Swapping side chains on a minibinder against a CAAX protease

A surface rich in arginine and lysine poses a chemical problem: a binder must offset the cost of stripping water from those charges while also fitting the carbon chains beneath them. The target here, a CAAX protease from Archangiaceae, offered such a surface to a 78-residue minibinder. Every structure and binding verdict below was computed, not measured.

Target sequence: MSPSDTPRVLIGRYRWNVALSMSLCGPLGYLEVAFRNSLHEALTASKGTPTWYDLTPAWLSSREQRAIAAAKTELGNRGMPLEPGRLVAELSFGFWTSLLSRSYEQVIWPWLLKPVFPHMPRRERTRQRVADRMHQVRKLRNRVFHHEPIWRWPDLPQRYAELGETIGWFEPELSRILPDAHTFNEVHARGSTAFEVDVR

Starting binder: DILEKLLKKIFKLLKRIFERLFEIFKLIISYFSGGDDDDGDDDDFDYEEFDYLADDLKEDINDLKFVYDAYIFVAKEQ

The two are predicted to dock like this:
């Protein structure tokens, strides 16, 4: 906000930010669900059970074990059964990205990289590459879902392109048609001035 | 009303900055305690997690600078 800002300009920026964020909600929501489900399915297959989070001896760190316990408590408080599908849906995006931490490098990722990211190019398919990407996605996702400004980010078009690429790790068809079916590029190109309100 | 919204944003950002700093502190303590990711070797410190926390912290600090400048400007206009 600057001395030259008028109500018209400020409202334009606000409305532009809302439009940008709304254009990203669908792709971000899809990615979160795709990553969660792909990882859960791969863990179920690799560990031989849909309750891979309860295995003995525990392979999850104490941080992840606490998140599992909290999710179980929440389902119990709502009177819901502790079914794997419901528990998995209760866990946050942060839980799923925490499994990308370096401590899990040799614990699961030698076997899970391909099943979880079936369409990621093989020469790029490493835990660290995925972790770096998901860190940047999480930053964008958090601003969008908490209604925080993204309009000032100079690399927003690059972040959008990377989001589409990341979706393609799970579903190449969706990644290929995303620009035509998604309004982000149009909204971003119009700028905040297109969202200003005429005062008469 | 605008000043109140800006002030609330400032405190929200300060809280997030403190939380980031606290997570970094916990990461350092975990290294010395010999926990899940640390045996006291420099190669065992989780530089990856540190870099992610530092990146988040840098962004929150940049946001705070912006919001603080806006708050001061609006306060002077009143």
């Amino acid at each position: 906000m600057s001395p030259s800002d008028t109500p018209r300009v400020l409202i334009g920026r606000y409305r532009w930010n809302v439009a940008l964020s709304m254009s990203l909600c669908g792709p971000l929501g899809y990615l979160e669900v795709a990553f969660r489900n792909s990882l859960h399915e791969a863990l179920t297959a690799s560990k031989g059970t849909p309750t891979w989070y309860d295995l003995t001896p525990a392979w999850l760190s104490s941080r992840e074990q606490r998140a599992i316990a909290a999710a179980k408590t929440e389902l119990g408080n709502r009177g819901m059964p502790l079914e794997p599908g419901r528990l998995v849906a209760e866990l946050s995006f942060g839980f799923w990205t925490s499994l990308l931490s370096r401590s899990y490098e040799q614990v699961i990722w030698p076997w899970l990289l391909k099943p979880v990211f079936p369409h990621m190019p093989r020469r790029e398919r490493t835990r660290q590459r995925v972790a770096d990407r998901m860190h940047q996605v999480r930053k964008l996702r958090n601003r969008v879902f908490h209604h925080e400004p993204i309009w000032r980010w100079p690399d927003l078009p690059q972040r959008y392109a990377e989001l589409g690429e990341t979706i393609g790790w799970f579903e190449p068809e969706l990644s290929r048609i995303l620009p035509d079916a998604h309004t982000f590029n149009e909204v971003h190109a119009r700028g905040s001035t297109a969202f200003e309100v005429d005062v008469r | 009303d605008i000043l109140e919204k800006l002030l609330k944003k400032i405190f929200k950002l300060l809280k997030r900055i403190f939380e980031r700093l606290f997570e970094i502190f916990k990461l350092i303590i975990s290294y010395f305690s010999g926990g899940d990711d640390d045996d006291g070797d420099d190669d065992d410190f989780d530089y990856e997690e540190f870099d992610y926390l530092a990146d988040d912290l840098k962004e929150d600090i940049n946001d705070l600078k912006f919001v603080y400048d806006a708050y001061i400007f609006v306060a002077k206009e009143q």

The binder's second helix laid E48, D55, D56, E59 and D63 along the target's positive charges, with Y52 resting among them. Its first helix reached target E148, and the connecting loop met target R102. Each mutant was built on the running best, initially this starting design.

The first swap was D63L, and predicted binding improved greatly. The aspartate on the second helix had formed salt bridges with target R143 and R152, whereas leucine lay against target E148 and P149. Binder K9 also gained a salt bridge to E148. Leucine probably helped by covering nonpolar surface and removing a negative charge near that glutamate. This mutant became the running best.

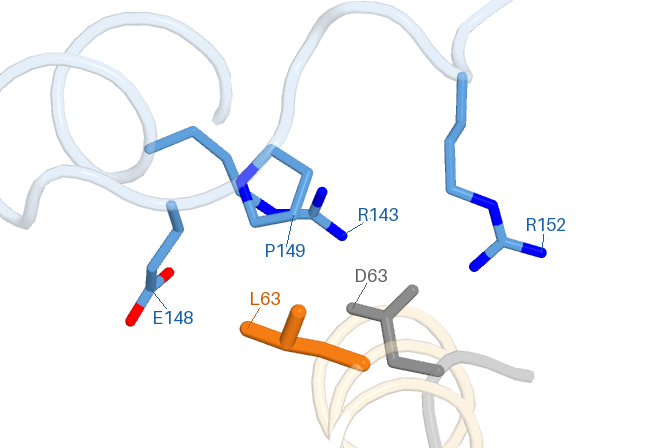
D63L beside target R143, E148, P149 and R152, with the old side chain gray, the new one orange and target residues blue. Each close-up shows one of several predicted models, with close polar atoms joined by dashes; the text follows the consensus of the predictions, so the two can differ.

When D44E/D55Q was set against the running best, the predicted advantage went to the running best. Loop residue E44 gained a salt bridge to target R102, but Q55 kept only a hydrogen bond where D55 had paired charges with target K139. Binder E59 also lost its bonds to target R143 and W153. These losses may have outweighed the new contacts.

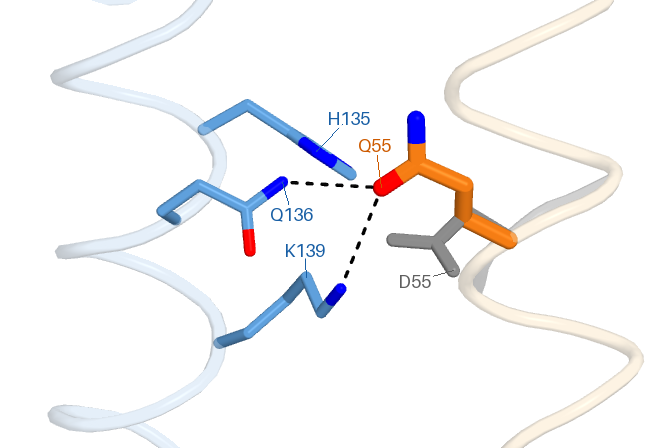
D55Q beside target H135, Q136 and K139.

Within the loop and second helix, D46Y/E48Y/E59W strongly disfavored modelled binding. E48 and E59 had paired with target R127 and R143, while D46 had only grazed target R102. The mutant could not be placed reliably, so its contacts were unknown, but trading three acids for bulky rings plausibly spoiled the charge match.

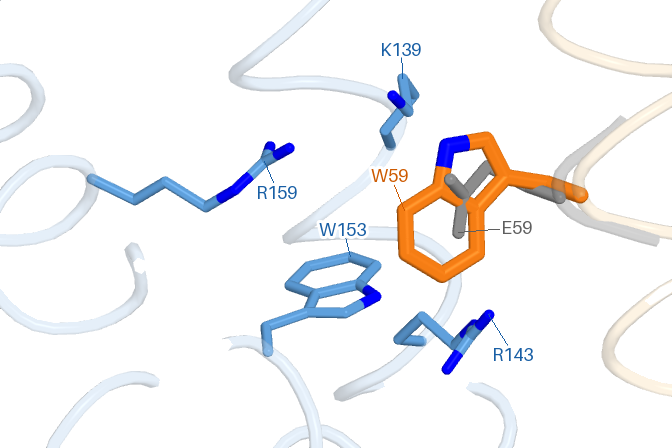
E59W laid onto the earlier pose, with target K139, R143, W153 and R159.

Introduced into the binder, R16Q/D46E/E48V was a large predicted setback. The loop swap preserved its charge, but the others removed the charged partners of target E148 and R127. No dependable pose emerged, and no single swap could be blamed.

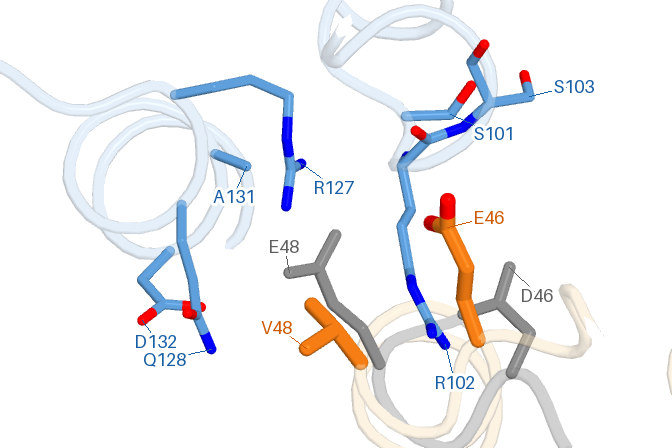
E48V and D46E laid onto the earlier pose, near target R102, R127 and D132.

Next came D43Q/D46W, and computed binding worsened sharply. Both loop aspartates had brushed target R102, and neither replacement held a contact. Losing negative charge near an arginine may have mattered, but the contacts did not explain so large a drop.

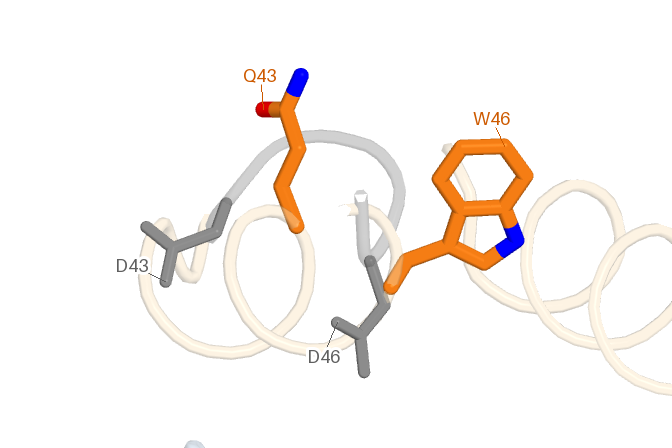
D43Q and D46W, with the old binder laid onto the new pose.

L13R/D43E/N62D versus the running best was a predicted tie. R13 and D62 made new salt bridges to target E148 and R143 respectively, while E43 held no contact. However, binder K9 and R16 both lost their bridges to E148, suggesting that the glutamate had merely changed partners. The swaps were not kept.

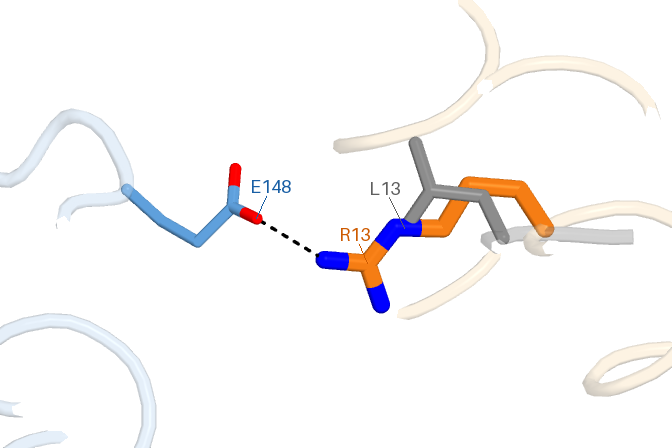
L13R beside target E148.

Within the second helix, E59D/F66D favored binding in the model. The shorter D59 still lay against target K139 and paired with R143, though the hydrogen bond to target W153 was gone. F66 had leaned on target P149, W151 and R152; D66 stayed against R152 and added a salt bridge. Giving that arginine an acidic partner again may have helped, although neither swap was tested alone. Both were carried forward.

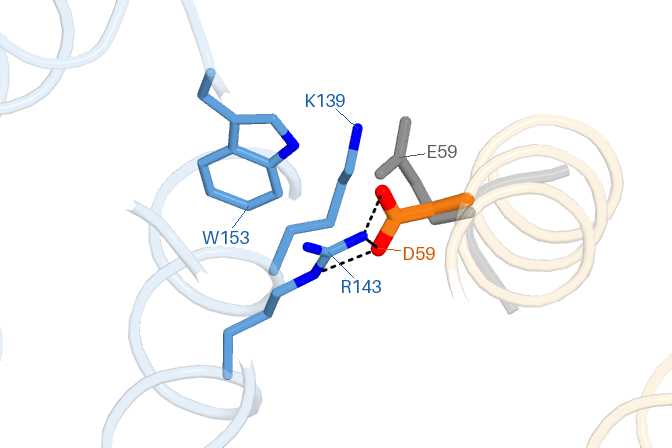
E59D beside target K139, R143 and W153.

Added to this design, A70D/K76A/E77S was a predicted improvement. None of these positions, toward the end of the second helix, had held a steady contact. D70 now skimmed target L10 and R152, the other two remained free, and binder F73 shifted from target L10 to T6. These small changes offered no clear explanation. All three swaps joined the running best.

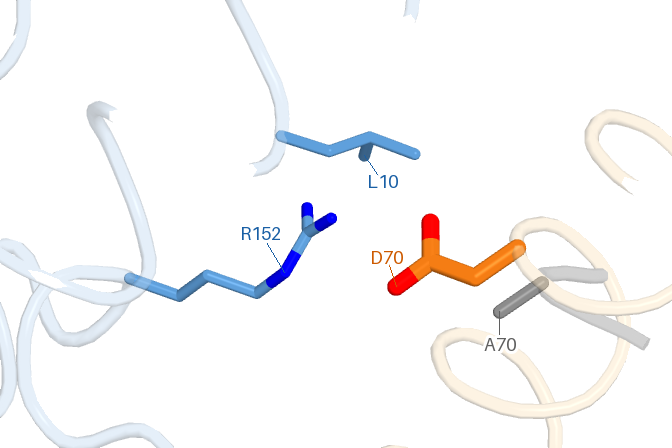
A70D beside target L10 and R152.

With D59M/F73V, expected binding fell steeply. Methionine lay against target K139 and W153, but a backbone hydrogen bond replaced the salt bridge to target R143. The small valine scarcely reached target M1 and T6, where the phenylalanine ring had rested. Either the lost charge or the lost packing could have been responsible.

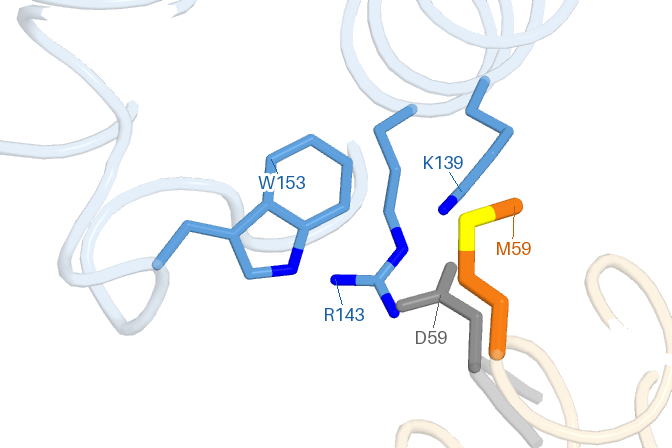
D59M beside target K139, R143 and W153.

Comparing Y52K/F73R with the running best gave the latter a wide predicted lead. Y52 had nestled against target A131, D132 and H135 and hydrogen-bonded to D132, while F73 had covered target M1 and T6. The mutant had no trustworthy pose. Flexible positive side chains were probably poor substitutes for rings against an already positive target.

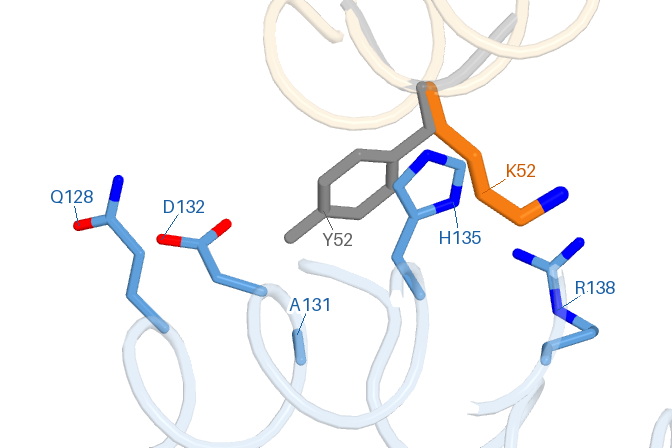
Y52K laid onto the earlier pose, near target A131, D132, H135 and R138.

In the first helix, L6F had a roughly neutral influence on predicted binding. Neither leucine nor phenylalanine made lasting contact with the target, so the larger side chain apparently had little to offer. Leucine stayed.

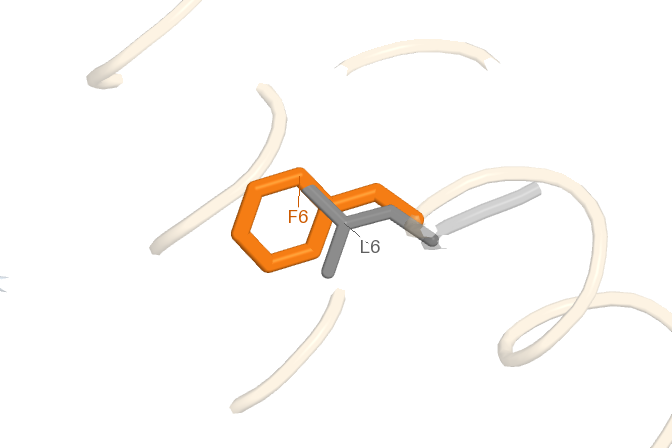
L6F in the binder.

Brought into the running best, F45Y/E48Q was a setback for modelled binding. F45 had made a backbone hydrogen bond with target R102, which Y45 only grazed. Q48 still reached target R127, but through a hydrogen bond instead of a salt bridge. Removing the acid should have eased repulsion from target D132, yet any relief seemed too small to cover the losses.

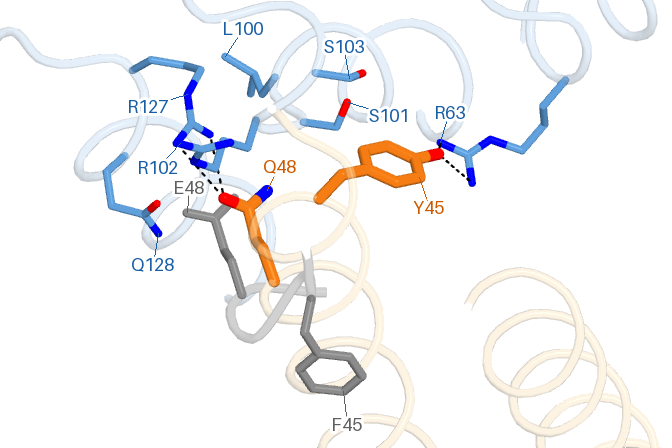
E48Q and F45Y, with target residues including R102, R127 and Q128.

For R16Q/E48Q/D59P, the prediction was much weaker binding. The original side chains had formed salt bridges with target E148, R127 and R143, and all three replacements were neutral. Proline, which lacks a backbone amide hydrogen, may also have disrupted the second helix. The model found no reliable placement.

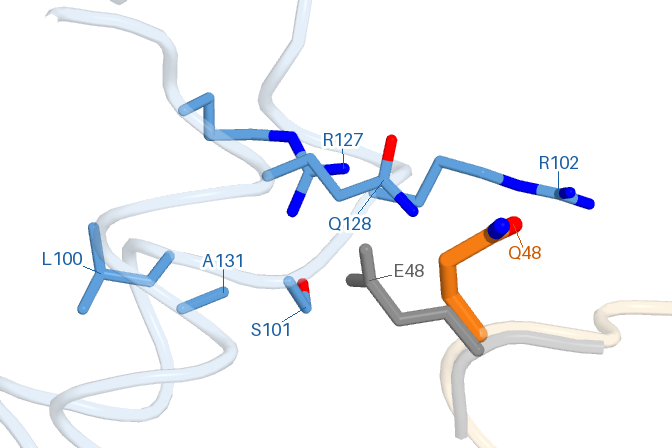
E48Q laid onto the earlier pose, near target R102, R127 and A131.

Between Y52R/D55I/D59N and the running best, the computed advantage lay heavily with the running best. The swaps removed the ring beside target H135 and the acids facing target K139 and R143. The mutant's pose was uncertain, but a more positive helix face was presumably a poor match for this basic stretch.

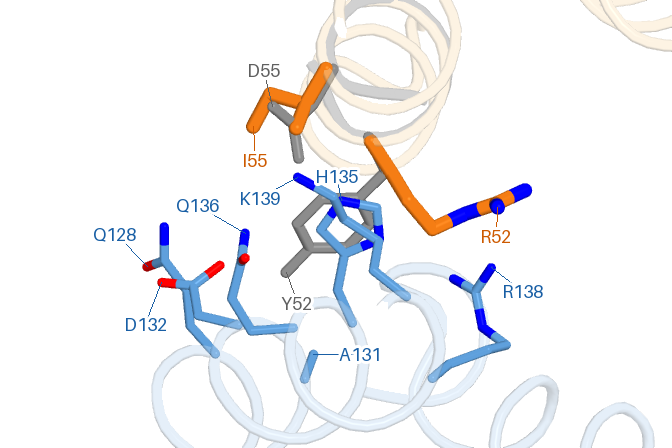
Y52R and D55I laid onto the earlier pose, near target D132, H135, R138 and K139.

Within the loop, D43Y left predicted binding about the same. Tyrosine gave up the aspartate's faint contact with target R102, while binder D44 formed a salt bridge to that arginine, perhaps compensating. The swap was not retained.

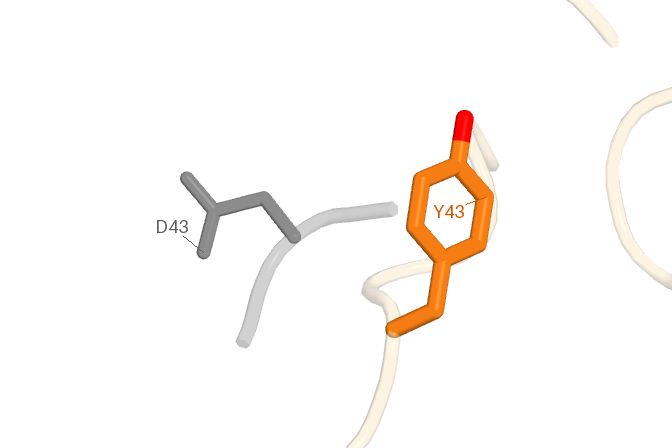
D43Y, with the old binder laid onto the new pose.

Introduced together, L13A/D44S/D66Q proved a major setback in the prediction. Q66 remained against target R152 but could not form the salt bridge. A13 lost leucine's light touch on target E148, and S44 brushed target R102 much as before. Binder K9 and R16 also let go of target E148 and H146 respectively, so the damage may have involved both helices.

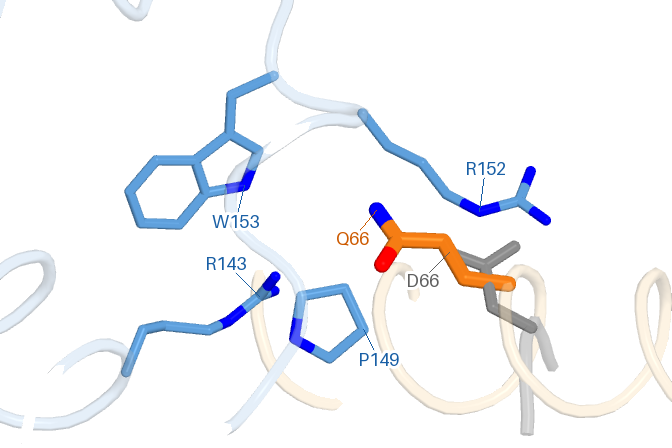
D66Q beside target R143, P149, R152 and W153.

With L13I/R16K/D43A, modelled binding worsened. K16 preserved the salt bridge to target E148 but lacked arginine's hydrogen bond to target H146. Neither I13 nor A43 held a contact, and binder K9 lost its grip on E148. Keeping the charge at position 16 was apparently not enough to preserve this network.

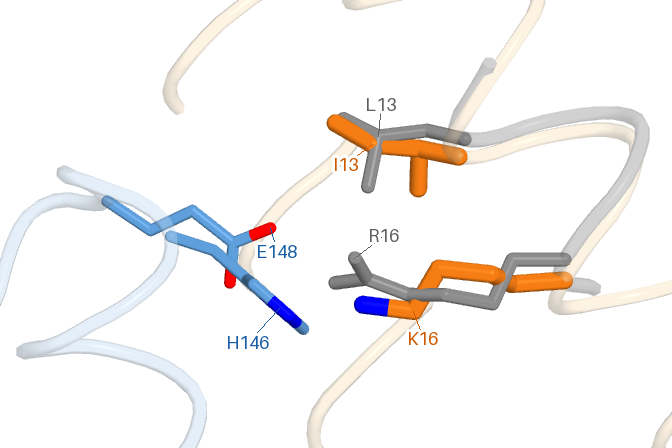
R16K and L13I beside target H146 and E148.

The overall best carried E59D/D63L/F66D/A70D/K76A/E77S. It was predicted to bind far better than the start, with a confidently modelled interface.

Final binder: DILEKLLKKIFKLLKRIFERLFEIFKLIISYFSGGDDDDGDDDDFDYEEFDYLADDLKDDINLLKDVYDDYIFVAASQ

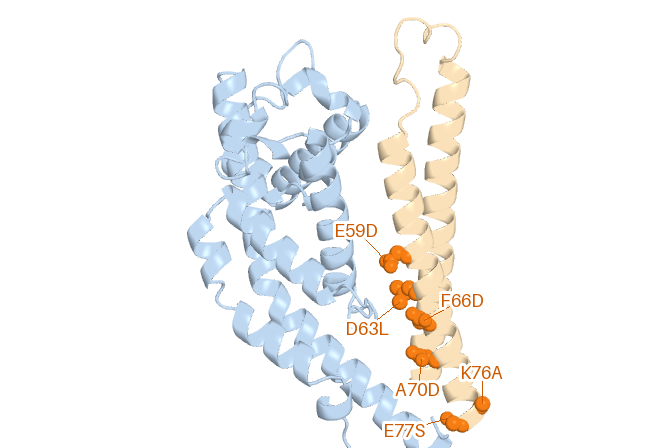
The final complex, with the target pale blue, the binder pale orange and side chains that differ from the start as orange spheres.

The predictions favored an acidic helix face, with binder E48, D55, D56, D59 and D66 meeting target R127, K139, R138, R143 and R152 respectively. Position 63 was the exception: beside target E148 and P149, leucine far outperformed aspartate, the only gain traced to a single swap. The favored design also kept aromatic rings at 52, against target A131, D132 and H135, and at 73, against target M1 and T6. Basic K9 and R16 held target E148, and F45 made a backbone hydrogen bond with target R102.

The changes to avoid, judging from combined swaps, were neutralizing the paired acids at 48, 55, 59 and 66, replacing the rings at 52 and 73 with small or positive side chains, and putting proline in the contact helix. Extra salt bridges brought no predicted benefit when existing ones were lost along the way.